A tryptophan on one helix, with leucines nearby, marked the site on the target, an antibiotic biosynthesis monooxygenase from Pseudomonadota. The binder was an antibody Fv. All structures and binding effects here were model predictions and may differ from what experiments would show.

Target sequence: MLTLIAYLHAKPEKREALEQILRSLVEPTRLEPDCIDYHFHRSVDDPNLFMFYENWRSRESLDQHLAMPHLANFWEHRLDYLESDVDLQFFEMQSALPVSA

Starting binder: VH: DVQLQESGPSLVKPSQTLSLTCSVTGDSITSSVWSWIRKFPGNRLEYMGYVDPFGYTRYNPSLKSRISITRDTSKNQYYLDLNSVTTEDTATYYCANLILGYWGQGTLVTVSA VL: DIVLTQSPATLSVTPGNSVSLSCRASQSIYDNLHWYQQKSHESPRLLIKYATERASGIPSRFRGRGRGTRFRLSINSVETEDFGMYFCQQNFFGRFTFGGGTKLEIK

In silico complex, binder last:
Amino acid sequence: MLTLIAYLHAKPEKREALEQILRSLVEPTRLEPDCIDYHFHRSVDDPNLFMFYENWRSRESLDQHLAMPHLANFWEHRLDYLESDVDLQFFEMQSALPVSA
Amino acid sequence: DVQLQESGPSLVKPSQTLSLTCSVTGDSITSSVWSWIRKFPGNRLEYMGYVDPFGYTRYNPSLKSRISITRDTSKNQYYLDLNSVTTEDTATYYCANLILGYWGQGTLVTVSA
Amino acid sequence: DIVLTQSPATLSVTPGNSVSLSCRASQSIYDNLHWYQQKSHESPRLLIKYATERASGIPSRFRGRGRGTRFRLSINSVETEDFGMYFCQQNFFGRFTFGGGTKLEIK
């Protein structure tokens, strides 16, 4: 299982357009069989900072997701929306998943 | 176990369309991204394009005007069409899943009169 | 596109010695860099995935390292079966590219 944390820092004048694009990724991504978690966040302190918290069954399944047209197209044009490039951080979960009630 | 096998003619005349089939066993072609690659006589590999789980394609820009990748999910096959070929298109053609690292055996296609 | 530049184009080595191959990306691809070996008349064989992880059945003498734009493949104590072409490959966000290759040949 692979955890990805992605930070996206919008240009102020592009913030609303970026947020709409990123929000639109959530439901289609959650339908992918190998998507475990996919959560979109906005910073409480910086209105131009967004974050995805994602868990995937494998690195390969993440790469398949990233090759999808809406992701690949966004990635190709991402710098039109961003103050700085996307910061991607990869983690392996070291704690057990919680027991469901 | 996933296996890929290329099939098609080994000789194509200039200006014609090169058409190849990749037959996939051991996995559904709707489950991943499936590619075509070619190797030129000088051992240079060129990525040609892919088809994704939804049938969308993405092509190498250098081939964009001549290439088409299609699929038939009922046969678990995907296809390469390369239009208006010249002798410079002579190469070994591979189908592959580059995300998972699976390759077909390759098929040599010679373009000559 | 993301350009992968491999160097050197040719490496001559006596079996038993060690070598290192270089691959440089034109922009950051994080660890999305894979290494393939291709011998004459064979399909490419995946050696290293995600910069450092050996593929199944690959001997420990093959070792990958790097992140971002600079990547290396090391082969410790080269064996006669190791001679052939080596390619780096990346598929970051659906943009698949290959390096130009390094030919490993007997000195």

Numbering runs sequentially along each chain. Binder residues are labelled VH or VL, and unlabelled residues belong to the target. Each candidate was compared with the parent sequence, the best design up to that point.

## Candidate 1

VH Ile99Thr changed a CDR-H3 residue that lay against Glu60, Asp63 and Gln64. With this edit, the binder was predicted to bind worse, and the parent sequence stayed. Threonine reached only Glu60, so the smaller side chain probably covered too little of the helix.

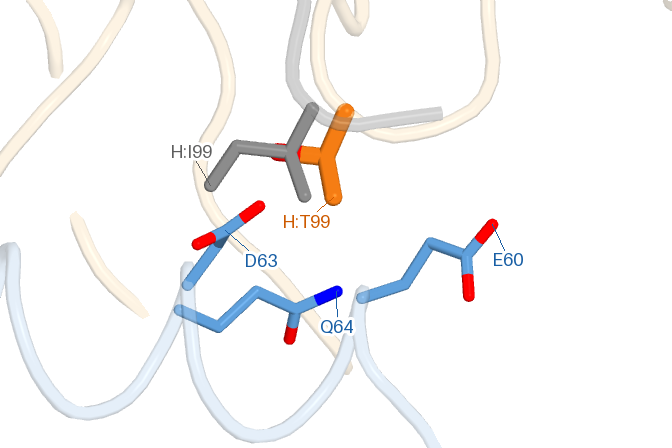
VH Ile99Thr beside Glu60, Asp63 and Gln64, with the old side chain gray, the new one orange and target residues blue. Only one of the repeated predictions is pictured each time, with dashes for its possible hydrogen bonds; only those that persist from model to model count as bonds in the text.

## Candidate 2

VH Phe54Lys replaced a CDR-H2 ring that rested on Met68. The predicted effect was affinity-enhancing, and the edit was carried forward. Lysine made no steady contact, and VH Pro53 also left Met68. The contacts did not explain the gain, though lysine generally suits a solvent-exposed position.

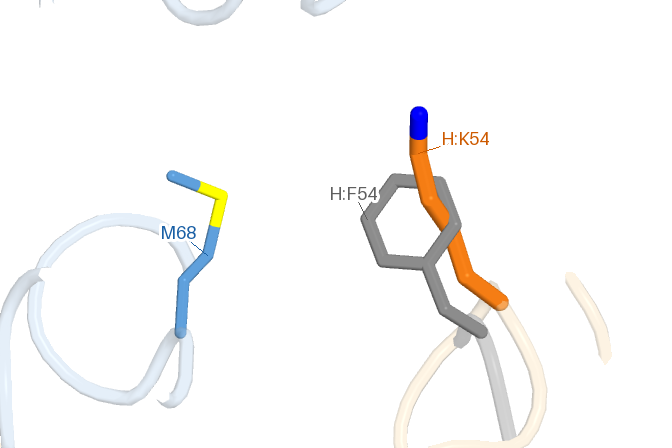
VH Phe54Lys near Met68.

## Candidate 3

VH Ile99Leu was paired with VL Tyr30Asp in CDR-L1. The isoleucine had spanned Glu60, Asp63 and Gln64, while the tyrosine had covered Leu88 and Phe90 and hydrogen-bonded to the Leu88 backbone. Predicted binding suffered, and both edits were dropped.

Leucine kept Asp63 and Gln64 but lost Glu60, and VH Pro53 met Gln64. Aspartate only grazed Arg59 and Phe90. Removing a ring from the hydrophobic strand residues was a plausible cost, but neither edit was isolated.

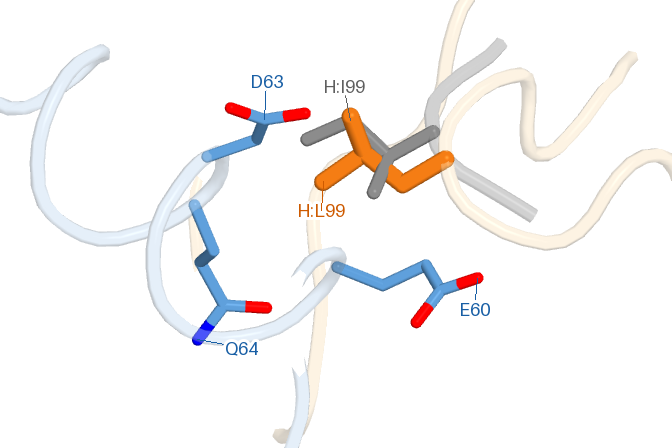
VH Ile99Leu beside Glu60, Asp63 and Gln64.

## Candidate 4

VH Tyr56Ile altered a CDR-H2 contact with Pro69, and VL Asp31Glu altered a CDR-L1 salt bridge to Arg59. Together they left predicted affinity about as it was, so the parent sequence stood. Both interactions survived, and VH Asp52 and VH Arg58 also closed on Pro69. Another nonpolar surface and a longer acid apparently served similarly.

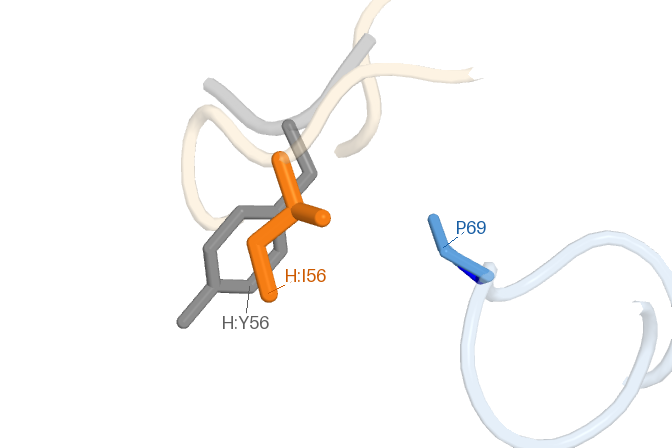
VH Tyr56Ile beside Pro69.

## Candidate 5

VH Tyr56His, at the Pro69 contact, came with VL Tyr50Asp in CDR-L2. VL Tyr50 had lain across Arg59, Glu60 and Asp63, hydrogen-bonding to the last. Modelled engagement of the target waned sharply, and the pair was discarded.

Histidine still touched Pro69. Aspartate formed a salt bridge with Arg59 but sat close to the like-charged Asp63. VL Asn32 lost its bond to Asp63, while VL Lys49 settled against Glu60. Repulsion and the missing ring probably outweighed the new bridge.

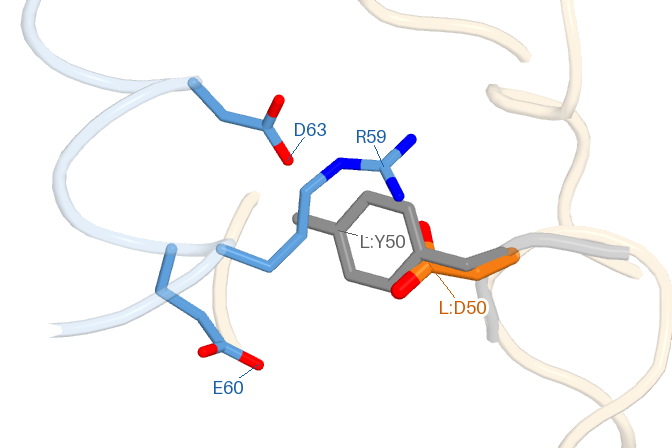
VL Tyr50Asp among Arg59, Glu60 and Asp63.

## Candidate 6

VL Tyr50Ser alone replaced the same tyrosine over Arg59, Glu60 and Asp63. The variant was predicted to perform far worse than the parent sequence and was set aside. Serine merely brushed Arg59, although VL Phe93 gained Leu71. Since no charge was added, losing the tyrosine's broad surface and hydrogen bond seemed sufficient for a large penalty.

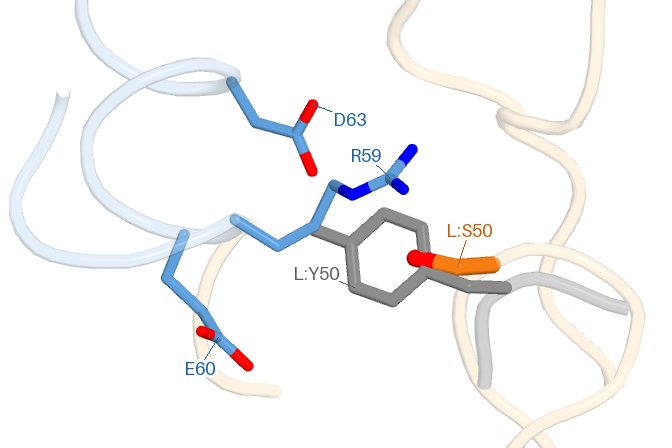
VL Tyr50Ser among Arg59, Glu60 and Asp63.

## Candidate 7

VH Val33Ile, VL Asp31Thr, VL Phe92Leu and VL Arg95Gln came together. The CDR-H1 valine had skimmed Gln64, and the aspartate had paired with Arg59. In CDR-L3, the phenylalanine had touched Trp75 and Leu88, and the arginine had formed a salt bridge against Glu76. With these edits, the binder was expected to bind better, and it became the parent sequence.

Isoleucine sat against Gln64, threonine hydrogen-bonded to Arg59, leucine kept Trp75, and glutamine only grazed Trp75. VL Asn32 and VL Asn91 gained hydrogen bonds to Arg59 and Asp63, respectively. VL Tyr30 reached Trp75 but lost its Leu88 backbone bond, and VH Ile99 left Gln64. Closer packing and the new hydrogen bonds may have outweighed the lost salt bridges, though no single edit could be credited.

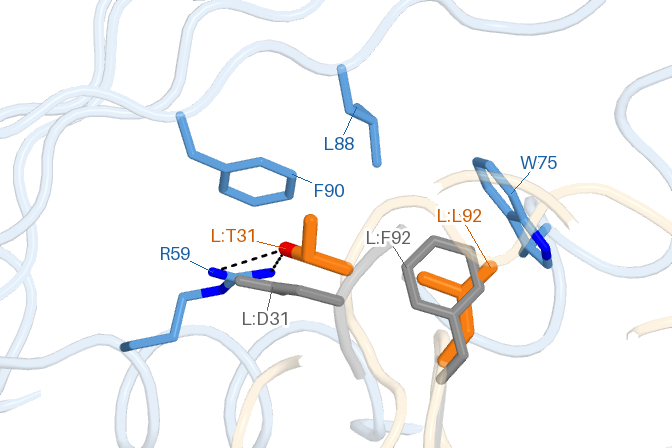
VL Phe92Leu and VL Asp31Thr with Arg59, Trp75, Leu88 and Phe90.

## Candidate 8

VH Ile29Val changed a CDR-H1 residue with no steady target contact, and VH Tyr50Phe removed a CDR-H2 hydroxyl bonded to the Ala67 backbone. The pair was predicted to enhance affinity and was carried forward. Valine stayed clear of the target, and phenylalanine hardly met Ala67. The hydrogen bond appeared dispensable, but the contacts offered no reason for the gain.

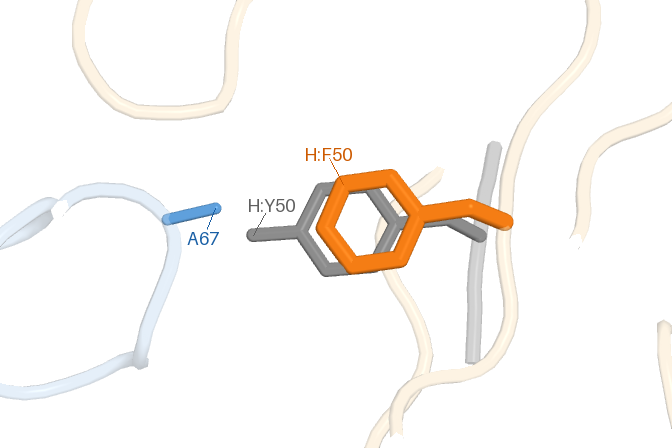
VH Tyr50Phe beside Ala67.

## Candidate 9

VL Gly94Thr added a side chain where CDR-L3 passed lightly by Leu66 and Ala67. Predicted binding suffered greatly, and glycine was retained. Threonine only brushed Glu76, while VL Leu92 lost Trp75 and VL Phe93 lost Leu71. The branched residue may have crowded the site or disfavored a loop shape that glycine allowed.

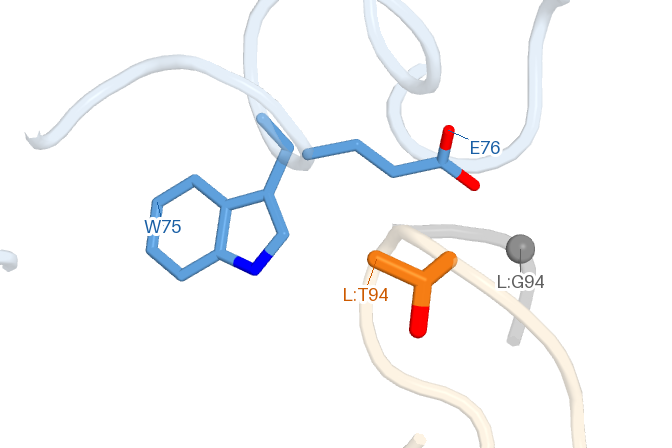
VL Gly94Thr near Trp75 and Glu76, with the old binder laid onto the new pose.

## Candidate 10

VL Phe93Tyr added a hydroxyl to the CDR-L3 ring nestled among Leu66, Leu71, Trp75 and Leu88. The edit weakened predicted affinity and was not kept. Tyrosine lost Leu71, and both VL Tyr30 and VL Leu92 came off Trp75, although VL Tyr30 gained Phe90. A polar tip probably fitted this hydrophobic pocket poorly and shifted its neighbors.

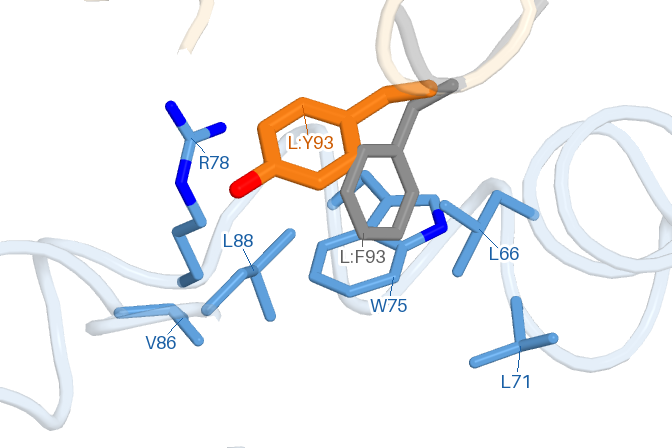
VL Phe93Tyr with Leu66, Leu71, Trp75, Arg78, Val86 and Leu88.

## Candidate 11

VH Ser32Asp, in CDR-H1, accompanied the reversions VH Val29Ile, VH Phe50Tyr and VL Gln95Arg. The serine had hydrogen-bonded to Gln64, the phenylalanine had grazed Ala67, and the others had no steady contact. Modelled engagement waned, leaving the parent sequence in place.

The Ala67 backbone bond and the VL Arg95 bridge to Glu76 returned, and VH Ile99 regained Gln64. VH Ile29 remained out of contact, while aspartate lost the Gln64 bond. Either that loss or the undoing of earlier edits could have been responsible.

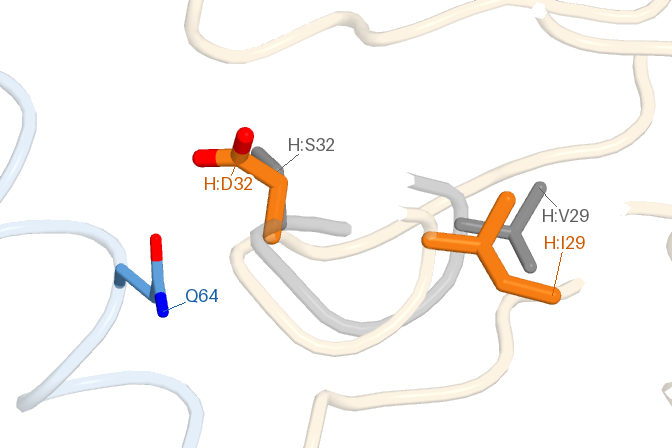
VH Ser32Asp and VH Val29Ile, with Gln64 shown.

## Candidate 12

VH Ile99Thr was tried again, with the isoleucine now touching Glu60 and Asp63. The variant was predicted to perform on par with the parent sequence, which was kept. Threonine held only Glu60, and VH Ser32 lost its Gln64 bond. The edit may have cost less than in candidate 1 because VH Ile33 had taken over the packing on Gln64.

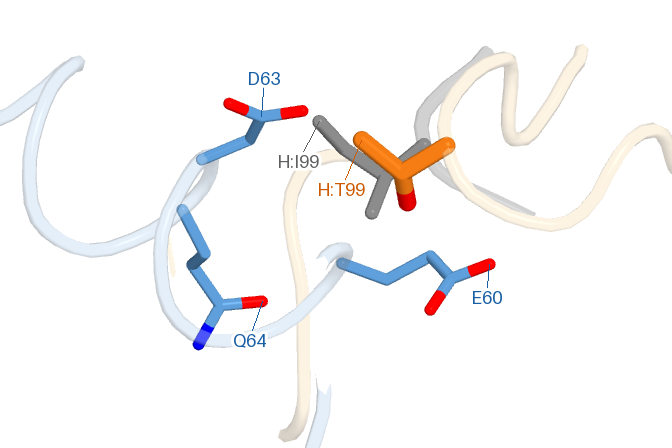
VH Ile99Thr beside Glu60, Asp63 and Gln64.

## Candidate 13

VH Ile99Ser shortened the same side chain over Glu60 and Asp63 further. With this edit, the binder was expected to bind about equally well, and isoleucine stayed. Serine touched Glu60, while VH Leu100 left it and VH Ser32 lost its Gln64 bond. Bulk here seemed to matter little in this background.

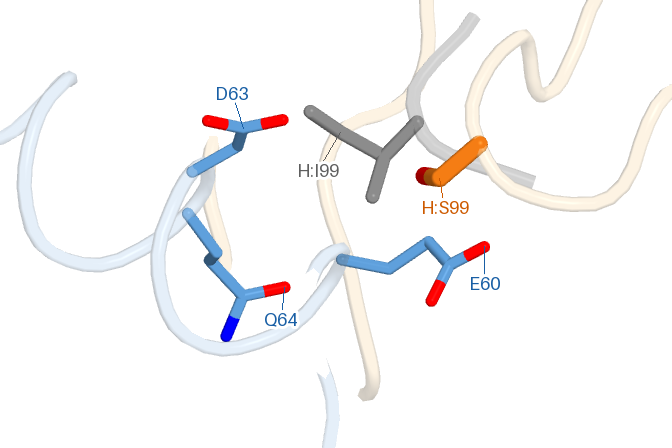
VH Ile99Ser beside Glu60, Asp63 and Gln64.

## Candidate 14

VL Leu92Val and VL Phe93Tyr changed the leucine on Trp75 and the ring among Leu66, Leu71, Trp75 and Leu88. The predicted effect was strongly affinity-reducing, and neither was adopted. Valine made no steady contact, tyrosine kept only Trp75 and Leu88, and VL Tyr30 lost Trp75. The drop exceeded that for VL Phe93Tyr alone, suggesting that the shorter valine loosened the cluster further.

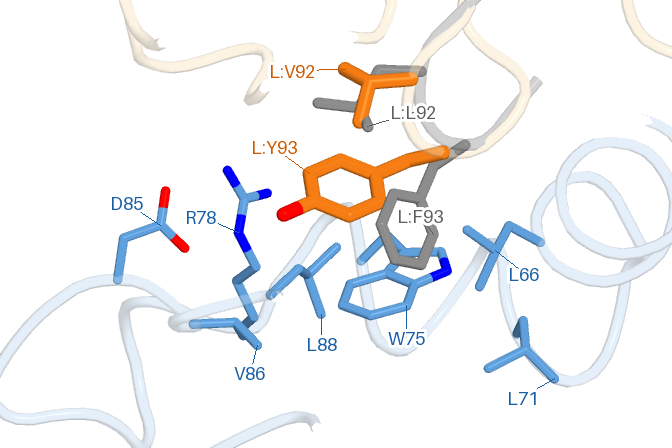
VL Phe93Tyr and VL Leu92Val with Leu66, Leu71, Trp75, Arg78, Asp85, Val86 and Leu88.

## Candidate 15

VH Leu100Val, VL Tyr50Phe, VL Leu92Glu and VL Phe93Leu were combined. The old residues had touched, respectively, Glu60, the Arg59 to Asp63 patch, Trp75 and the leucine-lined pocket. Predicted binding suffered severely, and the parent sequence stayed. The binder could not be placed reliably, so new contacts were unknown. Removing the hydroxyl bonded to Asp63 and putting charge beside Trp75 were both plausible costs.

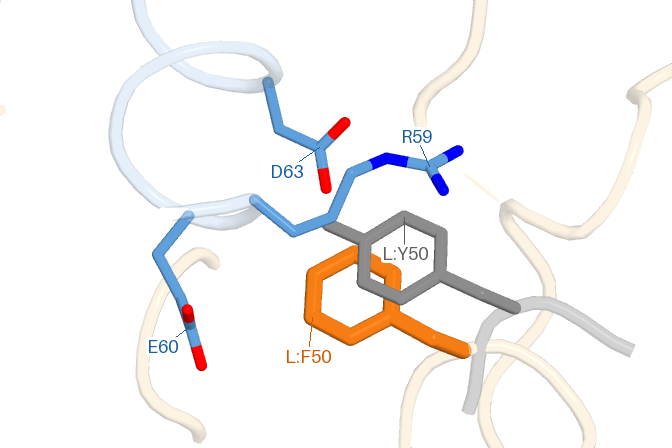
VL Tyr50Phe with Arg59, Glu60 and Asp63.

## The resulting design

Candidate 8 was the best overall, with a confidently modelled interface and far better predicted binding than the start. It carried VH Ile29Val, Val33Ile, Tyr50Phe and Phe54Lys, plus VL Asp31Thr, Phe92Leu and Arg95Gln.

Final binder: VH: DVQLQESGPSLVKPSQTLSLTCSVTGDSVTSSIWSWIRKFPGNRLEYMGFVDPKGYTRYNPSLKSRISITRDTSKNQYYLDLNSVTTEDTATYYCANLILGYWGQGTLVTVSA VL: DIVLTQSPATLSVTPGNSVSLSCRASQSIYTNLHWYQQKSHESPRLLIKYATERASGIPSRFRGRGRGTRFRLSINSVETEDFGMYFCQQNLFGQFTFGGGTKLEIK

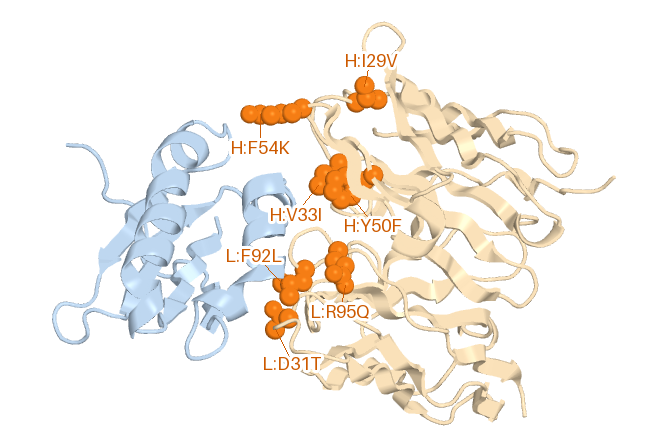
The whole final complex, target pale blue and binder pale orange, with side chains that differ from the start as orange spheres.

## What the target wanted

The predictions favored a hydrophobic cluster around Trp75 and Leu88, with phenylalanine at VL 93, leucine at VL 92, tyrosine at VL 30 and glycine at VL 94. On the charged helix they favored VL Tyr50 across Arg59, Glu60 and Asp63. It was supported by neutral hydrogen-bonding residues at VL 31, 32 and 91, and by VL Lys49 pairing with Glu60.

On the VH side, Ser31, Ser32 and Ile33 held the target's Gln64, and VH Arg58 paired with Glu76. VH 56 appeared tolerant, as did VH 99 in the later background, and the Met68 contact was dispensable.

The predictions disfavored small or acidic residues at VL 50, a hydroxyl on the VL 93 ring, threonine at VL 94 and, less certainly, valine at VL 92. Added salt bridges did not rescue candidates that gave up other contacts.